# Designing a minibinder for an SbsA Ig-like domain

How does a small helical protein hold on to a surface that is partly greasy and partly acidic? The site on our target, an SbsA Ig-like domain-containing protein from Cystobacterineae, combines exposed β-strands with a loop rich in glutamate and aspartate. A binder must cover the nonpolar patches without stranding those charges away from water.

The target: MRRLLWVGLLGCAGCLEPGDPFLSAADTKPPEVVSTEPGPGGTVSARGTVQILFSERMETRTLRPGIAVFEGRVEVPLTVTAPPELEGEDGVERGDVPSTITVSAEAGSFTPGTAYTLVLRTLLTDSQGNPLAQEVRVPFRTEP

Our 88-residue starting binder: QEDMSFEEFFRRYPLFFRLLREYFRERDPAFRRVTTPEELAEALIRKNRLRYALAFMVRELRRQPRSEEVQRIVREFFRLYLRYRRQQ

Every structure and every effect on binding here is a computational prediction, not an experimental measurement. A script picks mutations in the binder, and we compare each mutant with the incumbent, the best design so far.

## R75→L

We begin on binder helix 5, where R75 grazes target S35. The mutant ranks far lower, and we keep the starting design. The model cannot place this mutant reliably, a failure that so faint a contact does not explain.

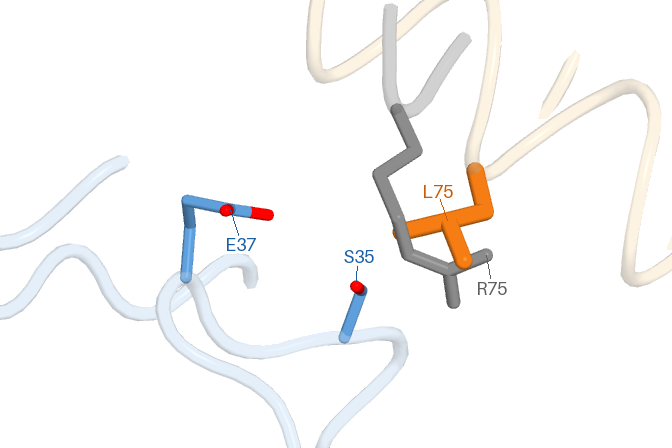
R75→L near target S35 and E37, with the old side chain gray, the new one orange and target residues blue. Throughout, dashed lines are the polar contacts of just the one model drawn; the text counts only contacts that most of the models share.

## L61→R + L82→V

Binder L61, on helix 4, brushes target V34, while L82, on helix 5, rests against target E37 and Q51. This pair ranks higher and becomes the incumbent.

R61 lies against V34 and forms a salt bridge with target E32, and V82 keeps the leucine's partners. Arginine plausibly suits this spot because it has a nonpolar stem and a charged tip. But the pose also shifts, with binder F78 reaching target T36 and binder R86 hydrogen-bonding to the target's T49 backbone, so neither mutation gets sole credit.

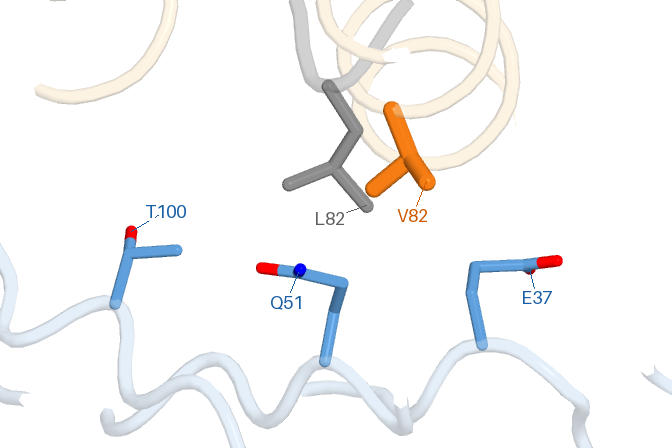
L82→V with target E37, Q51 and T100.

## R49→Y + A55→I + V82→H

On helix 4, binder R49 pairs with target E89 and A55 meets target P98; binder V82 sits against target E37 and Q51. The result ranks far lower and is dropped. No dependable binding mode emerges. Lost charge pairing or crowding by larger side chains could be responsible.

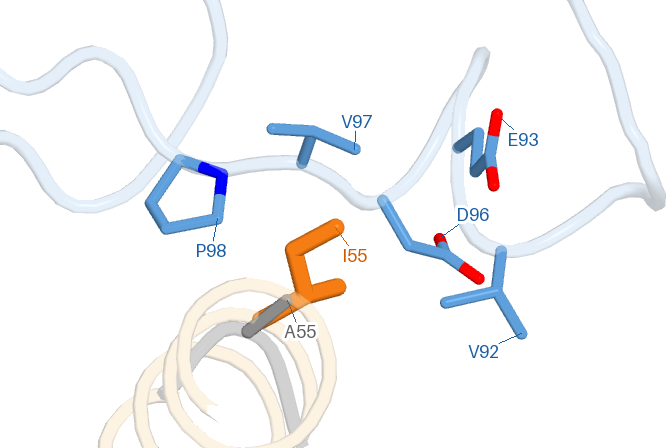
A55→I laid onto the earlier pose, near target V92, V97 and P98.

## S5→T + D28→N + Y52→N

Binder loop residues S5 and D28 have no lasting target contact, while Y52, on helix 4, leans on target V92. Together the mutations rank higher, and all are carried forward.

N28 now meets target D90, N52 skims target L86 and E89, and T5 stays out of contact. Removing a negative charge near the acidic loop may help, though nothing isolates that effect.

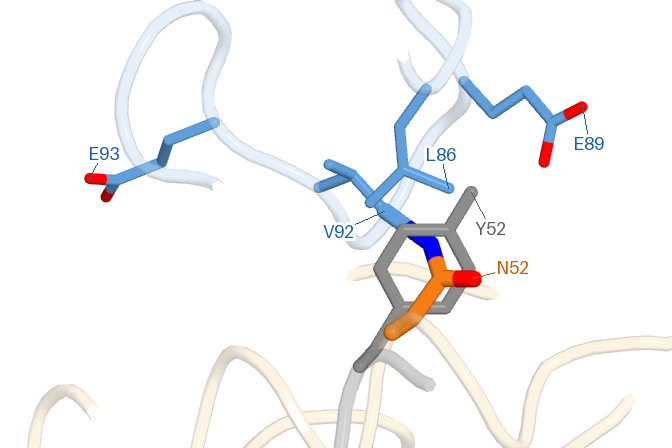
Y52→N among target L86, E89, V92 and E93.

## Y23→V + R59→S

Y23, on binder helix 2, lightly touches target G91, V92 and E93. R59, on helix 4, makes a salt bridge with target D96. The mutant ranks far lower, so the incumbent stays. Neither replacement holds a contact, suggesting that these shorter side chains cannot reach the loop.

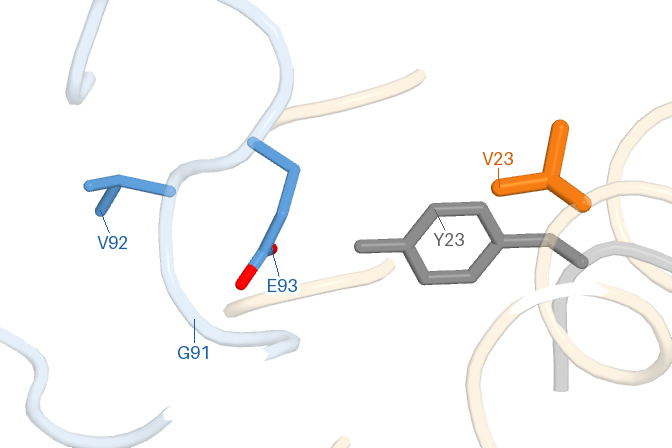
Y23→V with target G91, V92 and E93.

## R51→M + R75→I

Binder R51, on helix 4, hydrogen-bonds to the backbone of target P84 and lies against target L86. Binder R75 rests on target S35. The ranking is essentially unchanged, and we retain the incumbent.

M51 gives up the hydrogen bond but contacts target L86 and T100, perhaps an even trade. I75 still meets S35, so lost charge alone is an unconvincing explanation for the earlier leucine result.

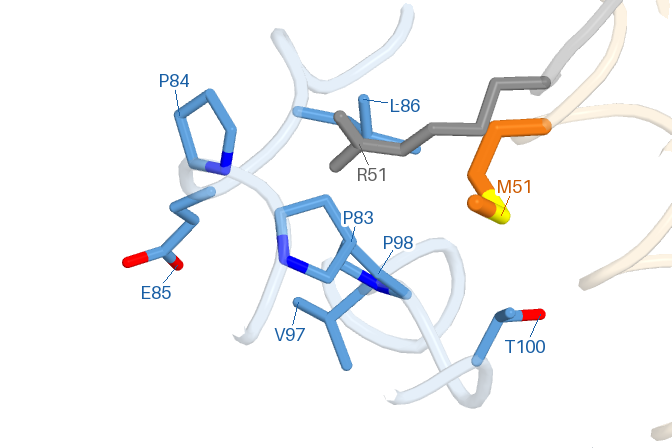
R51→M near target P84, L86 and T100.

## Q71→D

Q71, on binder helix 5, has no persistent partner on the target. The aspartate mutant ranks higher and takes over as incumbent.

D71 has no partner either. The pose shifts, bringing binder R49 against target D90 and binder R51 against target P84. The benefit appears indirect, and the contacts do not reveal how it arises.

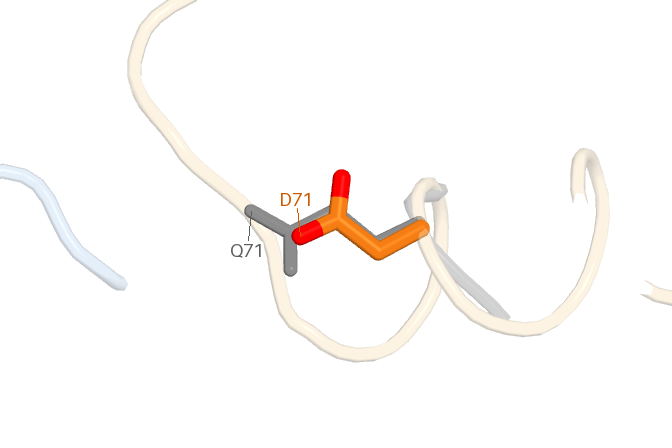
Q71→D with the old binder laid onto the new pose and no target residue near enough to draw.

## R62→K + S67→R + R79→W

Binder R62, on helix 4, hydrogen-bonds to the target's K29 backbone and pairs with target E56. Binder S67 is a loop residue without steady contacts, and R79, on helix 5, pairs with target E37. This combination ranks far lower and is discarded.

Its placement is uncertain. Lysine keeps the charge but not arginine's hydrogen-bonding geometry, and tryptophan cannot form a salt bridge; either might matter.

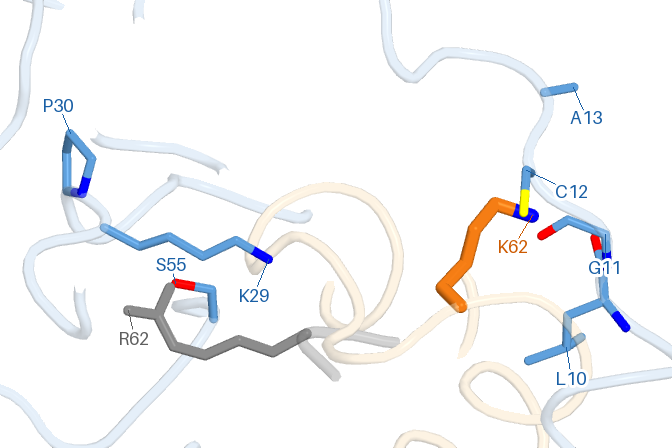
R62→K laid onto the earlier pose, near target K29, P30 and S55.

## R49→H + R79→D

Both binder arginines make salt bridges, R49 with target D90 and R79 with target E37. Replacing them yields a mutant that ranks far lower, and the incumbent stands.

H49 manages a hydrogen bond to D90, but D79 puts a negative charge beside E37. The pose shifts, and binder Y23, F24 and R27 lose contacts with D90. Lost salt bridges and added repulsion are the likely causes.

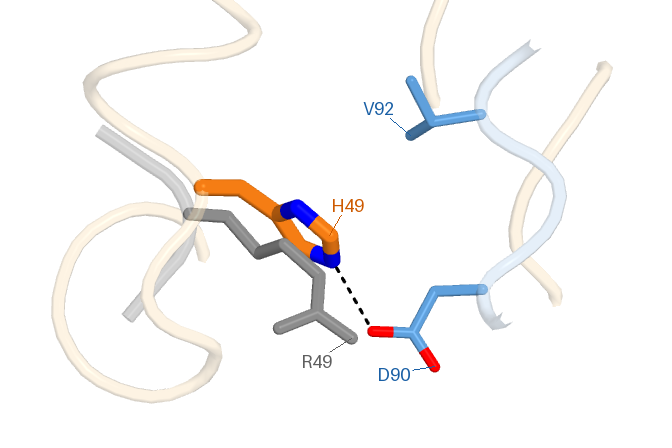
R49→H with target D90 and V92.

## V58→G + R63→E

On binder helix 4, V58 nestles against target L53, S55 and P98, while R63 has no stable contact. The pair ranks far lower and is set aside, with no convincing complex predicted. Glycine removes the nonpolar side chain and tends to loosen helices, though the added acid may also contribute.

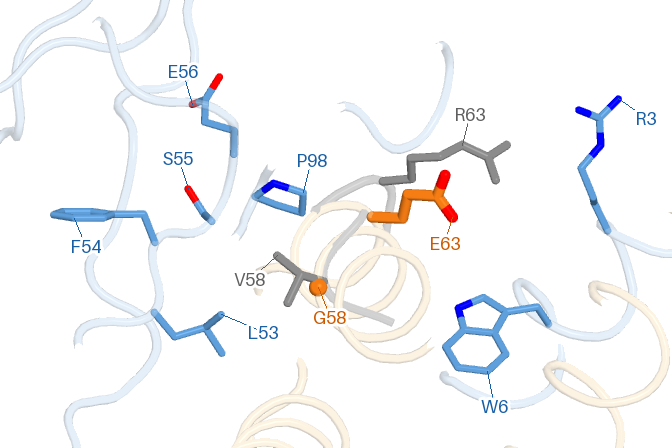
V58→G + R63→E laid onto the earlier pose, with target W6, L53, S55 and P98.

## E68→P + V74→I

Both positions are on binder helix 5: E68 makes no steady contact, and V74 just reaches target V34 and L53. This mutant ranks higher, giving us a new incumbent.

The local contacts stay much the same, but binder N52 gains a hydrogen bond to the target's D90 backbone. Proline may steady the start of the helix, or isoleucine may fill space better; the contacts do not settle it.

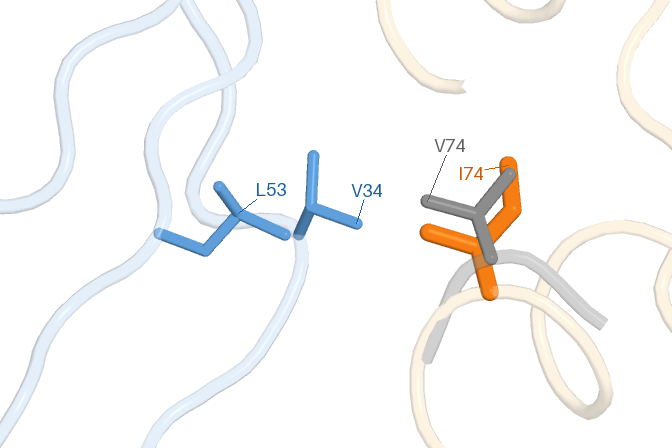
V74→I beside target V34 and L53.

## A55→L + Q64→N

Binder A55 fits against target V92 and P98, and binder loop residue Q64 lies along target W6 and G8. The mutant ranks lower and is not kept.

L55 retains P98 but loses V92, while N64 only skims target L4, W6 and V7. Leucine may be too bulky, as isoleucine may have been, or asparagine too short.

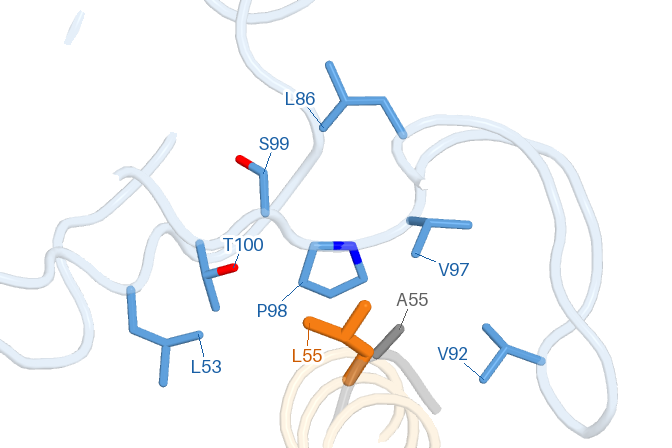
A55→L near target L53, V92 and P98.

## V58→P

Here the only mutation is at binder V58, which contacts target L53, S55 and P98. Proline ranks far lower, so valine stays. The model finds no trustworthy docking. Proline probably disturbs helix 4, and like glycine it cannot reproduce valine's branched surface.

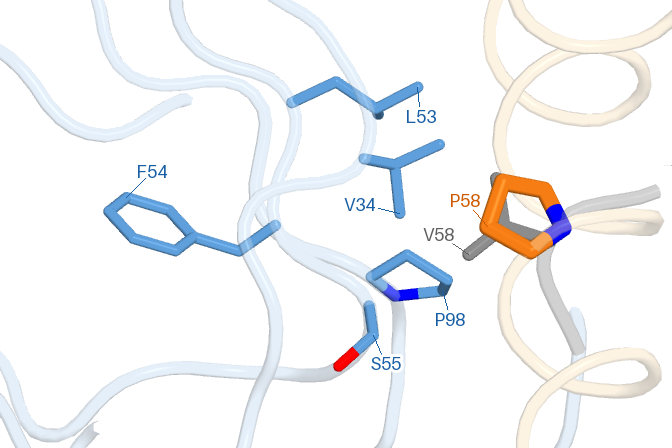
V58→P laid onto the earlier pose, with target L53, S55 and P98.

## L54→I

L54, on binder helix 4, sits against target L53. Its isomer ranks lower, and we keep leucine.

I54 still touches L53, but other binder contacts disappear: N52 with the target's D90 backbone, R61 with target V34, and F78 with target T36. Branching nearer the backbone may alter how the helix seats.

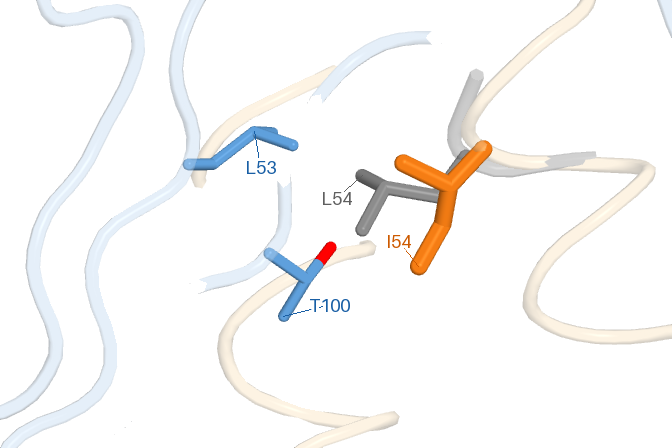
L54→I with target L53 and T100.

## F78→V

F78, on binder helix 5, spreads across target S35, T36, E37, Q51, I52 and L53. With valine the design ranks far lower, leaving the incumbent in place. The predicted complex becomes unreliable, probably because valine cannot cover the strands as a broad ring does.

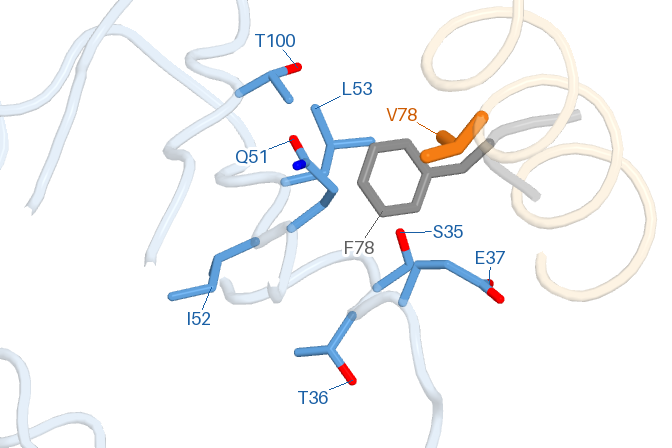
F78→V over target S35 to E37 and Q51 to L53.

## F16→R + F56→W + Q64→E

Binder F16, on helix 2, contacts target W6; F56, on helix 4, brushes target V92; and Q64 meets target W6 and G8. The mutant ranks lower and is passed over.

R16 and E64 both lose their contacts, W56 adds none, and binder N52 loses a hydrogen bond to target D90. Charged replacements may suit the nonpolar surface around W6 poorly.

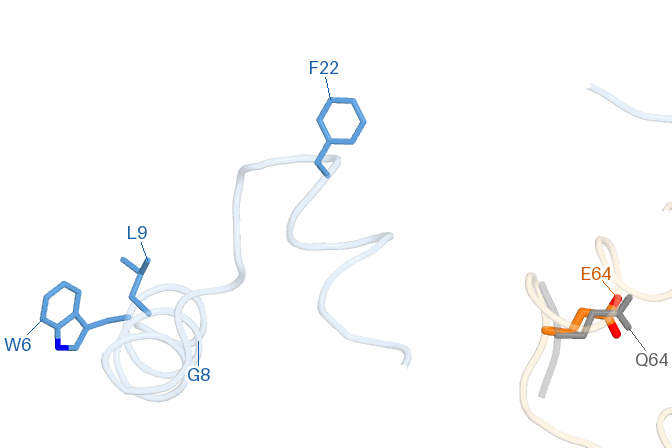
Q64→E near target W6, G8 and L9.

## What this target wants

The best design overall carries S5→T + D28→N + Y52→N + L61→R + E68→P + Q71→D + V74→I + L82→V. It ranks far higher than the start, and its interface is predicted with confidence.

Its sequence: QEDMTFEEFFRRYPLFFRLLREYFRERNPAFRRVTTPEELAEALIRKNRLRNALAFMVRERRRQPRSPEVDRIIREFFRLYVRYRRQQ

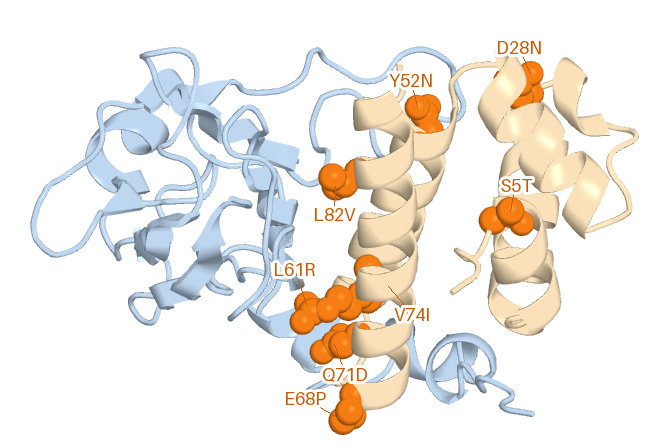
The final complex, with the target pale blue, the binder pale orange and side chains that differ from the start as orange spheres.

Over the target's strands, the predictions favor a shaped nonpolar core on the binder: a broad ring at F78, valine at 58 and leucine at 54. Single mutations support each of these.

Around that core, they favor arginines facing acids: binder R49 with target D90, R61 with E32, R62 with E56 and R79 with E37. Binder Y23, N28 and N52 add hydrogen bonds to target D90, while binder F16 and Q64 cover target W6. A small residue at binder position 55 seems to suit target V92 and P98. These preferences are less certain, since they rest on contacts and combined mutations.

The models argue against shrinking the core side chains, putting proline or glycine at binder position 58, or facing target E37 with another acid. They also suggest looking beyond the contacts, because binder D71 improves predicted binding without any steady hold on the target.